The target is a DUF7344 domain-containing protein from Natronococcus, possibly a single domain of it: MSDRRRVALEILAEYTEPFGLDELAVAIANREAELKADGEERPSVEQVAVTLHHAHLPRLADAGVIEYEPESRRIDPGNFSAGSLRRN

The starting binder is a 124-residue nanobody: QVQLQESGGGLVQAGGSLRLSCAASGRTSYLIAMGWFRQAPGKEREFVAAVRPISGSTYYADSVKGRFTISRDNAKNTVFLQMNSLKPEDTAVYYCAGSTVPRDPGRPDYVDYWGKGTQVTVSS

Structure prediction before any mutation:
């Protein structure tokens, strides 16, 4: 679980344009599979998307790291250069 | 494992059109971007066009904007490159490319999977 939050932050730091929750979920699942031992399955993209939608993205938006539009599931890292500042 | 298979290359006169296809198979659910690069003899492989399958966002090199169109068939994990108003300078081997990372799709060092390439030759 702490690894998923770290992976999500690493991926979000590389994006400079708006994108959707489903694409982020694939990217996280791919990265988590890459970190696992041979033979372990990639995490379910659907389950990753659920945790992003309900837990991680709302927290990151509240912290000013991203903008997240839950109804469209759109993530925007770029509009708030001041509001996109890394936490302390 | 992702396998990429190109088709549609060939010889065409300047001003003509070709349509390239790239079919992806294997672990295609890992793909974040698909696209095309090309390489002429003695030159480095260069970006042509890309699409992000989930969002549908498209990207083009300046040299092909307005002449080339990338599209995809969501049901078949296939991308197409419609090439219109072809010039002799477009002559190259065209490679299908696939990426599993959310980085600049125009950088060849971010490509995880390459097709074997298909020759496009534009005669004057």
């Amino acid at each position: 679980m702490s690894d998923r939050r770290r992976v999500a932050l690493e991926i979000l730091a590389e994006y400079t344009e708006p994108f959707g929750l489903d694409e982020l979920a694939v990217a996280i699942a791919n990265r988590e599979a890459e970190l696992k031992a041979d033979g372990e399955e990639r995490p379910s993209v659907e389950q990753v998307a659920v945790t992003l939608h309900h837990a991680h993205l709302p927290r990151l938006a509240d912290a000013g790291v991203i903008e997240y539009e839950p109804e469209s599931r759109r993530i925007d890292p770029g509009n708030f250069s001041a509001g996109s500042l890394r936490r302390n | 494992q992702v396998q990429l298979q190109e088709s549609g290359g060939g010889l065409v006169q300047a001003g003509g059109s070709l349509r390239l296809s790239c079919a992806a198979s294997g672990r295609t659910s890992y793909l974040i971007a698909m696209g095309w690069f090309r390489q002429a003899p003695g030159k480095e492989r260069e970006f042509v066009a890309a699409v992000r399958p989930i969002s549908g966002s498209t990207y083009y090199a300046d040299s092909v904007k307005g002449r080339f169109t990338i599209s995809r068939d969501n049901a078949k994990n296939t991308v197409f490159l419609q090439m219109n108003s072809l010039k002799p300078e477009d002559t190259a081997v065209y490679y299908c490319a696939g990426s599993t990372v959310p980085r600049d799709p125009g950088r060849p060092d971010y490509v995880d999977y390459w097709g074997k390439g298909t020759q496009v030759t534009v005669s004057s």

The site on the target combines helix residues (Ile11, Glu14, Asp22, Glu23, Val26, Ala27, Asn30) with loop residues (Tyr15, Glu17, Pro18, Phe19, Glu41, Arg42). Numbering is sequential along each chain, with no antibody scheme applied. Every structure and binding outcome here is computed, not measured. Each round mutates the baseline, the best design so far, and is compared with it.

## Round 1: I32P

What does I32P do in the binder's CDR1? It is predicted to destabilize the complex. Ile32 packs against the target's Val26 and Ala27, and the proline variant has no reliable pose. Proline's short ring may cover that patch poorly or distort the loop.

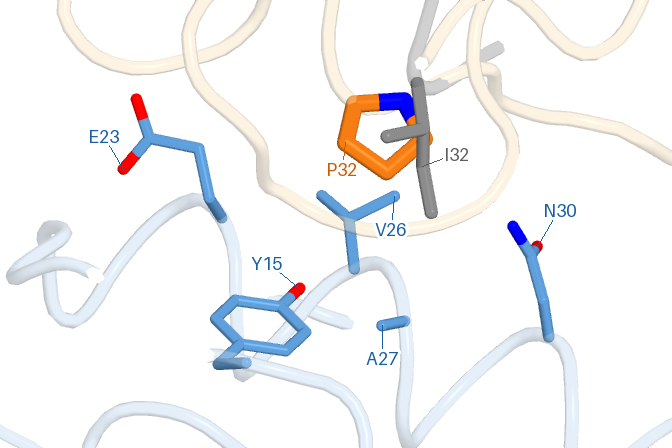
I32P near the target's Val26 and Ala27, with the old side chain gray, the new one orange and target residues blue. Throughout, dashed lines are the polar contacts of just the one model drawn; the discussion ignores those that don't recur across predictions.

## Round 2: S29F + Y30H

How does the CDR1 pair S29F + Y30H fare? It is expected to reduce affinity sharply. Ser29 hydrogen-bonds to the target's Arg42, while Tyr30 rests against Asn30 and Arg42. The variant cannot be placed confidently, but phenylalanine lacks serine's hydroxyl and histidine offers less packing surface than tyrosine.

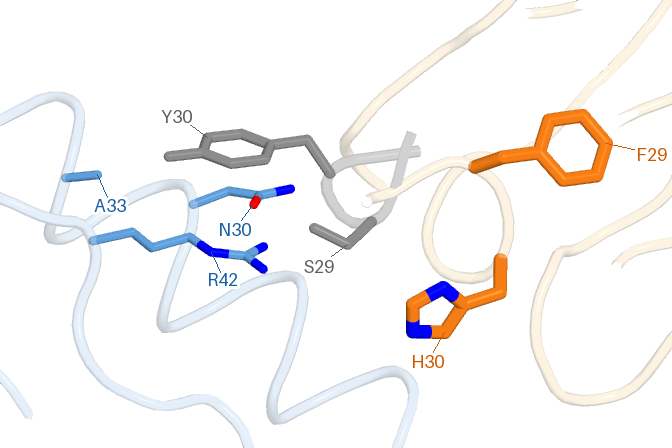
S29F + Y30H laid onto the baseline pose, with the target's Asn30, Ala33 and Arg42.

## Round 3: R52E + R103L

What about R52E + R103L, in CDR2 and CDR3? Binding is predicted to be severely impaired. Arg52 forms salt bridges with the target's Glu17 and Glu23 and a hydrogen bond with Tyr15, while Arg103 pairs with Glu14. No dependable pose emerges, plausibly because an acidic surface now faces two fewer positive charges and an extra negative one.

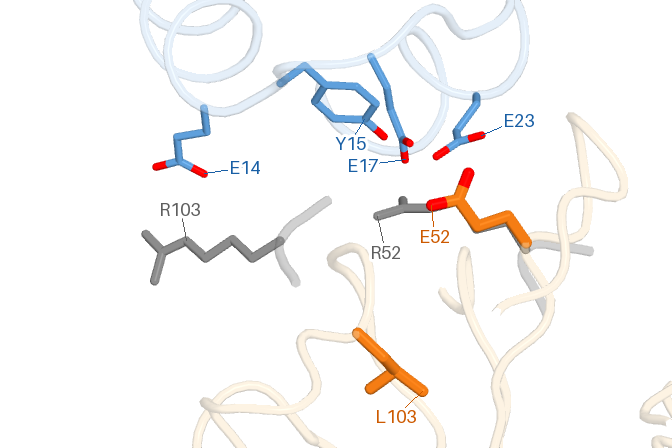
R52E + R103L laid onto the baseline pose, with the target's Glu14, Tyr15, Glu17 and Glu23.

## Round 4: I32Y + R52K

Where does I32Y + R52K lead? The pair is expected to hurt badly, and its pose is uncertain. Lysine keeps the charge but may not span Arg52's three partners, and tyrosine may crowd the target's Val26 and Ala27. Either could be responsible.

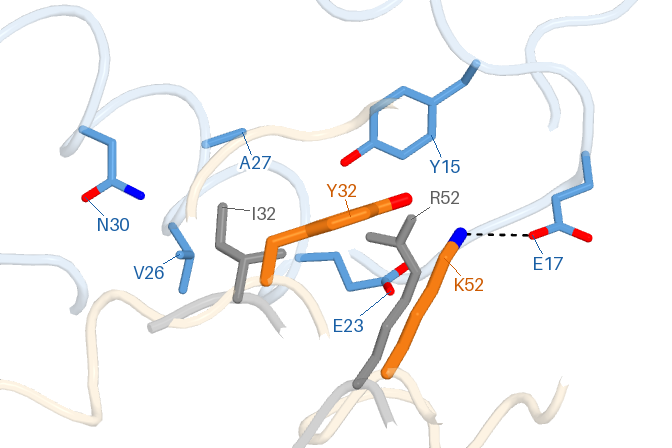
I32Y + R52K beside the target's Tyr15, Glu17, Glu23, Val26 and Ala27.

## Round 5: R52E + T100S

What comes of R52E + T100S? It is predicted to be strongly deleterious, with no trustworthy pose. Thr100 in CDR3 makes a backbone hydrogen bond to the target's Asn30, which serine could in principle keep. The likelier cause is a negative charge facing Glu17 and Glu23.

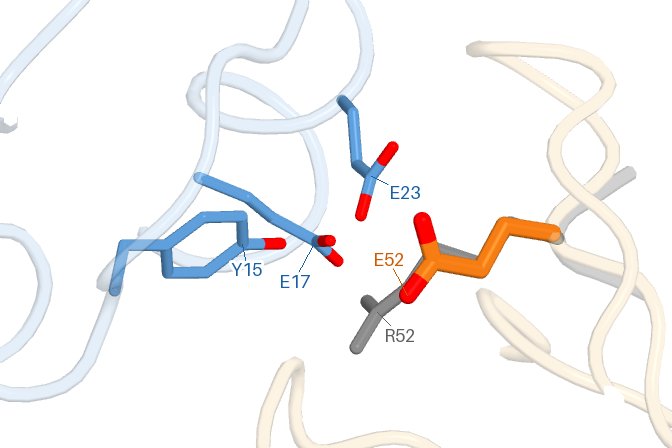
R52E laid onto the baseline pose, with the target's Tyr15, Glu17 and Glu23.

## Round 6: R52K + S55R

How does R52K + S55R play out in CDR2? It is predicted to impair binding. Ser55 only grazes the target's Glu23, and the variant's contacts cannot be read reliably. Extra positive charge nearby apparently does not replace Arg52's particular geometry, though Arg55 could bring problems of its own.

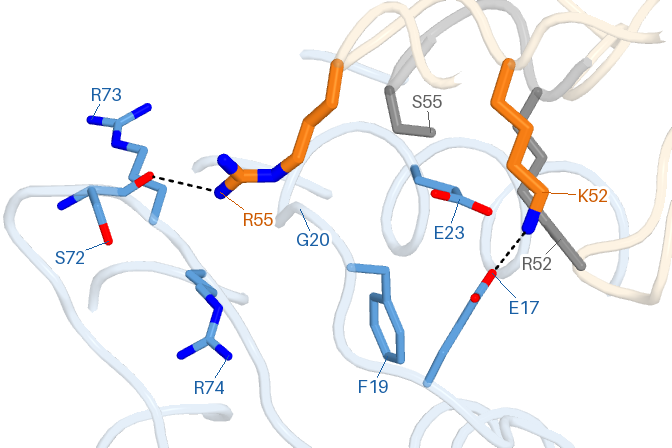
R52K + S55R with target residues including Glu17, Phe19 and Glu23.

## Round 7: Y30S + D104P

What is the effect of Y30S + D104P? It is predicted to be neutral, so the starting design remains the baseline. Ser30 keeps the backbone hydrogen bond to the target's Asn30, but the ring's packing goes, as do Ser29's bonds to Arg42. In CDR3, Pro104 brushes the target's Thr16, where Asp104 has no steady contact. The contacts don't explain why the losses cost so little.

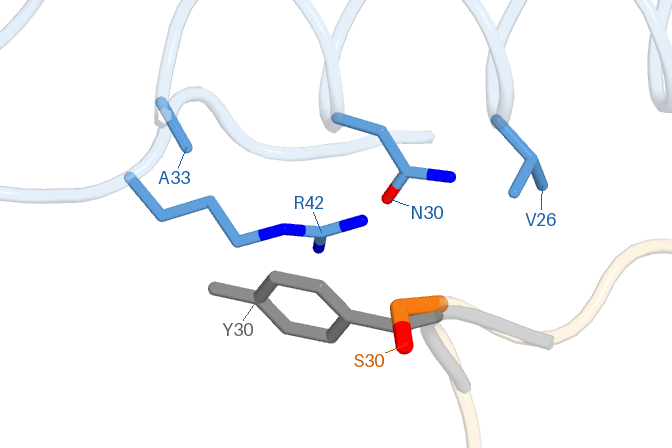
Y30S beside the target's Val26, Asn30, Ala33 and Arg42.

## Round 8: I32A + D104L

And I32A + D104L? This pair is expected to reduce affinity, and it yields no convincing pose. Asp104 has no lasting target contact to lose, so suspicion falls on Ala32, whose lone methyl may leave the target's Val26 and Ala27 poorly covered.

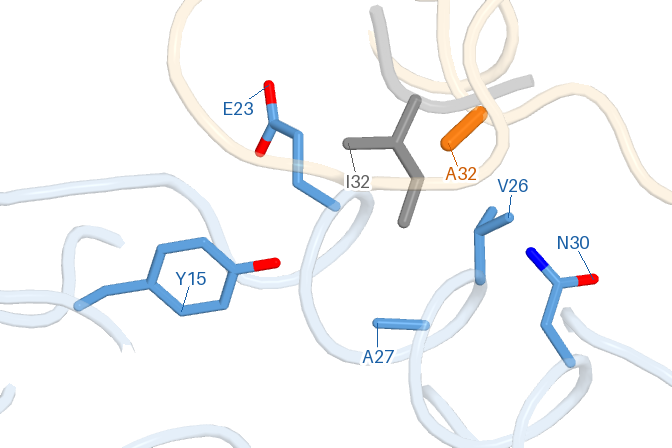
I32A with target residues including Val26 and Ala27.

## Round 9: P102V

What happens with P102V in CDR3? Affinity is expected to stay about the same, and the mutation is not kept. Valine retains proline's packing on the target's Tyr15 and Ala27 and adds Ile11. However, the binder's Arg103 now sits near the target's Arg31, and repulsion may offset the gain.

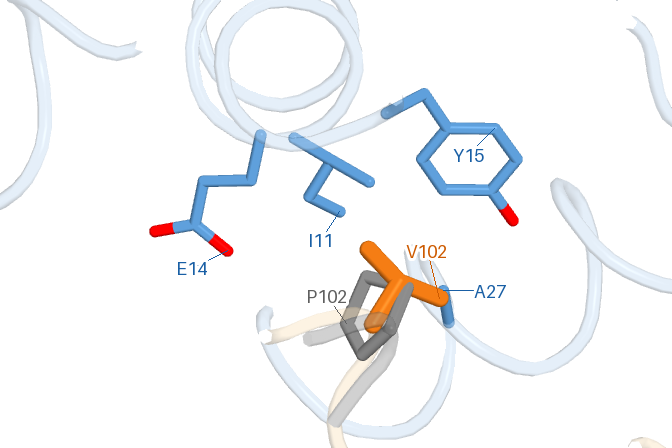
P102V among the target's Ile11, Glu14, Tyr15 and Ala27.

## Round 10: S29G

How does S29G compare? It is predicted to be neutral and is set aside. Gly29 keeps the backbone hydrogen bond to the target's Arg42 and loses the side-chain one, suggesting that the serine hydroxyl contributes little.

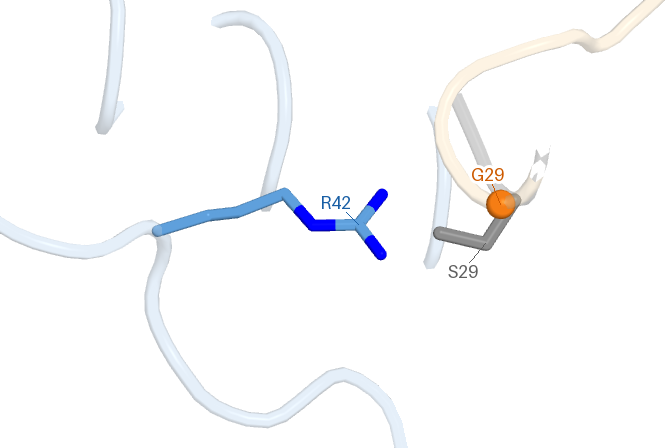
S29G next to the target's Arg42.

## Round 11: Y30S + I32V

What does Y30S + I32V do? It is predicted to destabilize the complex, leaving the pose unresolved. Both mutations trim CDR1 side chains that pack on the target. Since Y30S is tolerated alongside D104P, valine's shorter reach toward Val26 and Ala27 may matter, but neither mutation is tested alone.

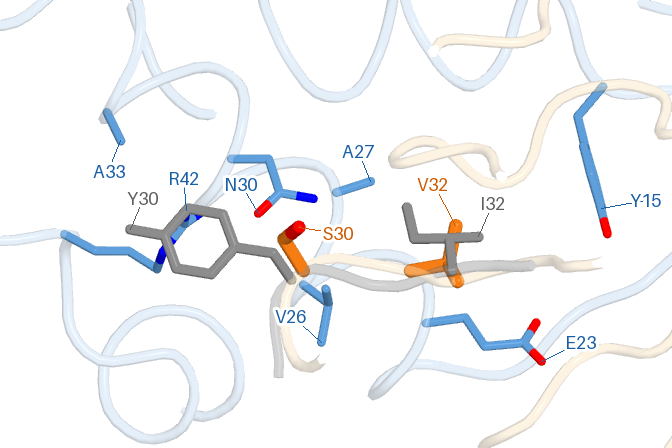
Y30S + I32V with target residues including Val26, Ala27, Asn30 and Arg42.

## Round 12: S29A + Y30L

How about S29A + Y30L? The combination is expected to hurt, and no pose is reliable. Glycine has already shown that Ser29's hydroxyl can go, which hints that leucine is a poor substitute for a flat ring against the target's Asn30 and Arg42.

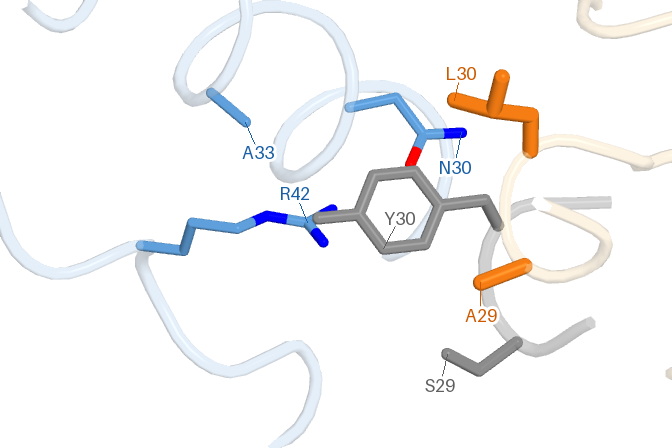
S29A + Y30L near the target's Asn30, Ala33 and Arg42.

## Round 13: Y30L + T100S

What follows from Y30L + T100S? It is predicted to be deleterious, again without a clear pose. Both original residues make backbone hydrogen bonds to the target's Asn30. Leucine may disturb that region, but T100S also appears only in losing pairs, so the cause stays open.

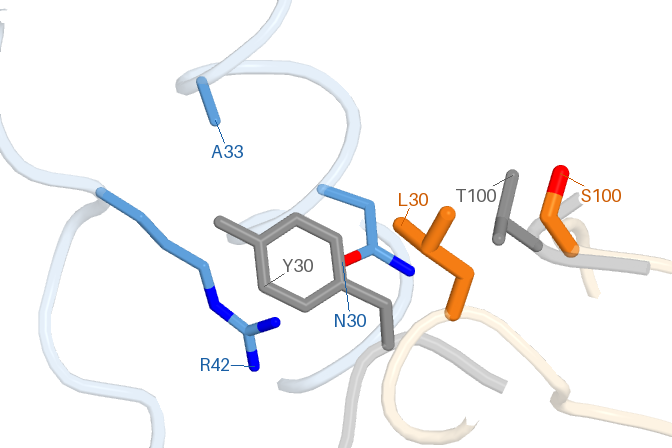
Y30L + T100S with the target's Asn30, Ala33 and Arg42.

## Round 14: P102L

How does P102L fare? It is predicted to improve binding and enters the baseline. Proline packs on the target's Tyr15 and Ala27, whereas leucine engages Ile11, Tyr15 and Phe19. Reaching further than valine into this hydrophobic cluster seems to outweigh the loss of Arg52's salt bridge with Glu17.

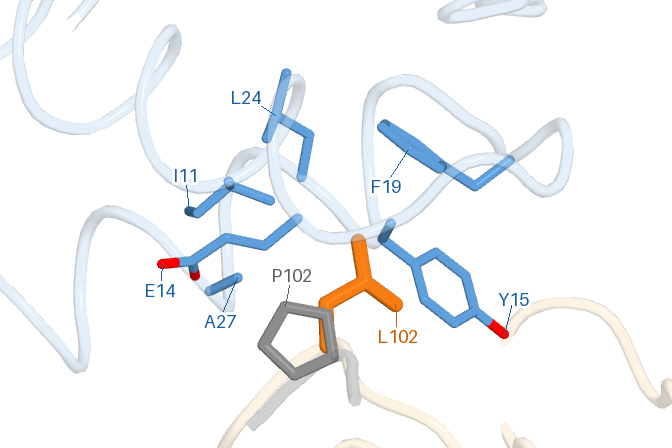
P102L with target residues including Ile11, Tyr15 and Phe19.

## Round 15: T100I

What about T100I? It is predicted to be neutral, and Thr100 stays. Isoleucine makes the same backbone hydrogen bond to the target's Asn30, a contact that needs no side-chain hydroxyl.

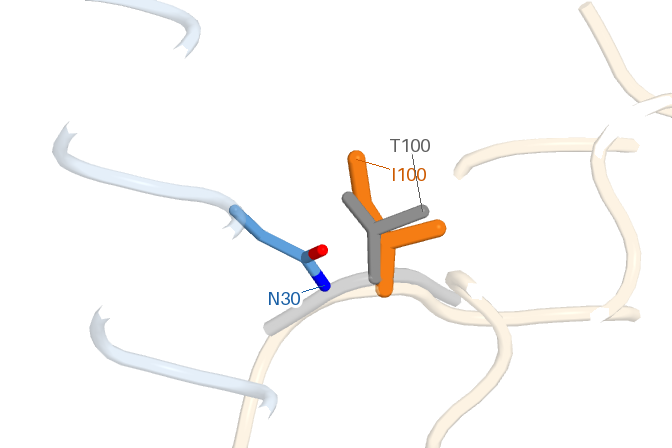
T100I beside the target's Asn30.

## Round 16: S29D + V111Y

What does S29D + V111Y bring? It is expected to enhance affinity, and both mutations join the baseline. Asp29 keeps the backbone bond to the target's Arg42 and trades serine's hydrogen bond for a salt bridge, while the binder's Ile54 gains packing on Val26. The charge pair is the natural explanation, although CDR3 position 111, with no steady target contact before or after, could act indirectly.

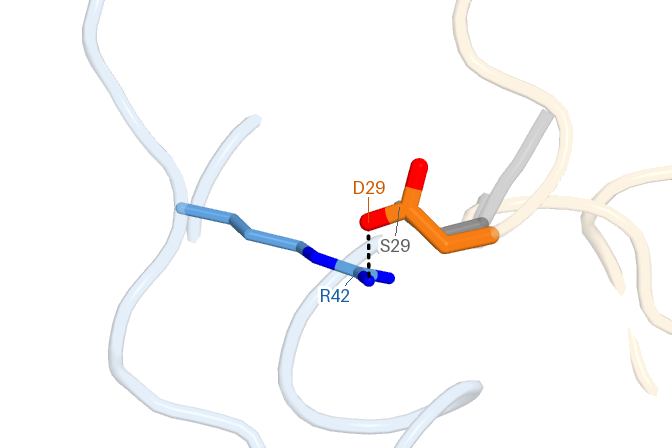
S29D next to the target's Arg42.

## Round 17: Y30G

What is the effect of Y30G? It is predicted to impair binding. The backbone bond to the target's Asn30 survives, but the ring's packing on Asn30 and Arg42 disappears, along with Asp29's backbone bond to Arg42. Tyrosine may help hold this stretch of CDR1 in place.

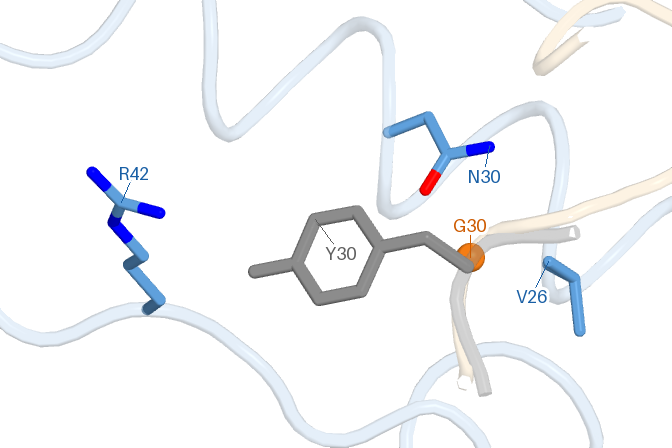
Y30G with the target's Val26, Asn30 and Arg42.

## Round 18: Y59F + L102P

How does Y59F + L102P turn out? It is predicted to destabilize the complex substantially. Pro102 packs on the target's Ile11 and Ala27, giving up leucine's contacts with Tyr15 and Phe19. In CDR2, Phe59 loses tyrosine's light touch on Tyr15 and Glu17, and Ser55 loses a hydrogen bond to Glu23. Undoing P102L probably explains part of the drop, and the missing hydroxyl may add to it.

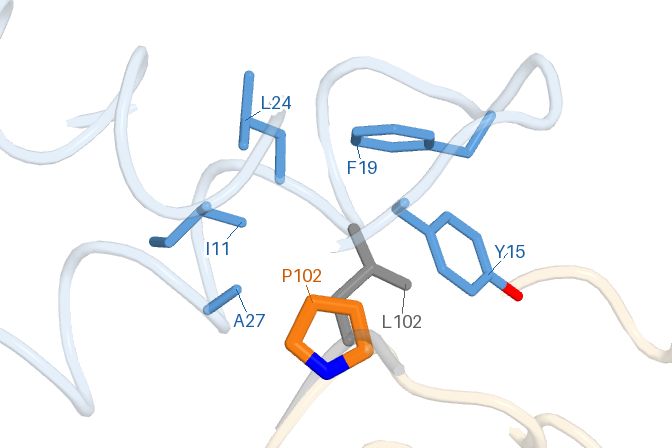
L102P with target residues including Ile11, Tyr15, Phe19 and Ala27.

## Round 19: I32L + G106E

What comes of I32L + G106E? The pair is predicted to be beneficial and becomes the baseline. Leu32 keeps isoleucine's packing on the target's Val26 and Ala27 and extends it to Glu23, perhaps because it branches further from the backbone. Position 106 in CDR3 has no steady target contact as either residue, but an indirect contribution cannot be excluded.

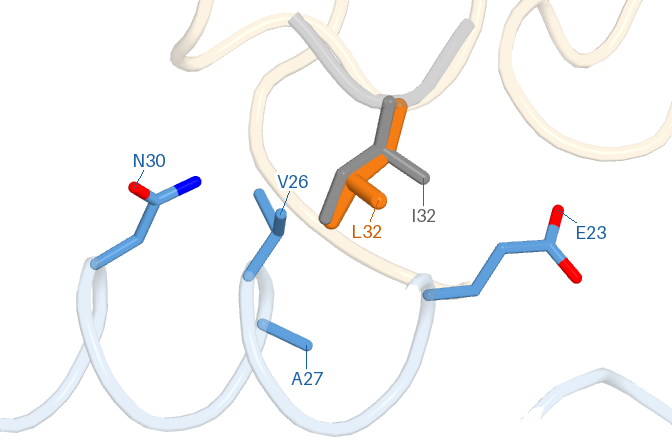
I32L against the target's Glu23, Val26, Ala27 and Asn30.

## What the target wants

The best design carries S29D + I32L + P102L + G106E + V111Y: QVQLQESGGGLVQAGGSLRLSCAASGRTDYLLAMGWFRQAPGKEREFVAAVRPISGSTYYADSVKGRFTISRDNAKNTVFLQMNSLKPEDTAVYYCAGSTVLRDPERPDYYDYWGKGTQVTVSS

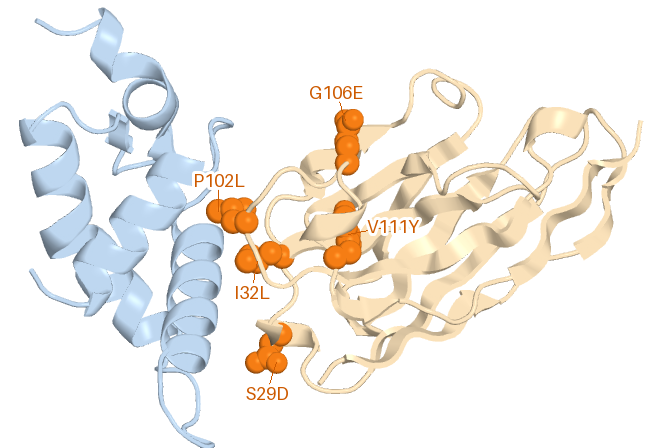
The final complex, with the target pale blue, the binder pale orange and side chains that differ from the start as orange spheres.

This design is predicted to bind far better than the start, with moderate confidence in the modelled interface.

The predictions favor a hydrophobic center flanked by complementary charges. Leucine at binder position 102 covers the target's Ile11, Tyr15 and Phe19, and is the only gain traced to a single mutation. Leu32 and Ile54 pack along the helix between Asp22 and Ala27. Arg52 bridges Glu17 and Glu23 in the final model, Tyr59 hydrogen-bonds to Glu17, and Arg103 pairs with Glu14. On the CDR1 side, Asp29 meets Arg42 and Tyr30 lies against Asn30 and Arg42. Position 100 binds through its backbone and accepts threonine or isoleucine.

The predictions disfavor proline at 32, glycine at 30 and a return to proline at 102. On the weaker evidence of paired mutations, they also argue against smaller or aromatic residues at 32, leucine or histidine at 30, and replacing Arg52, even with lysine.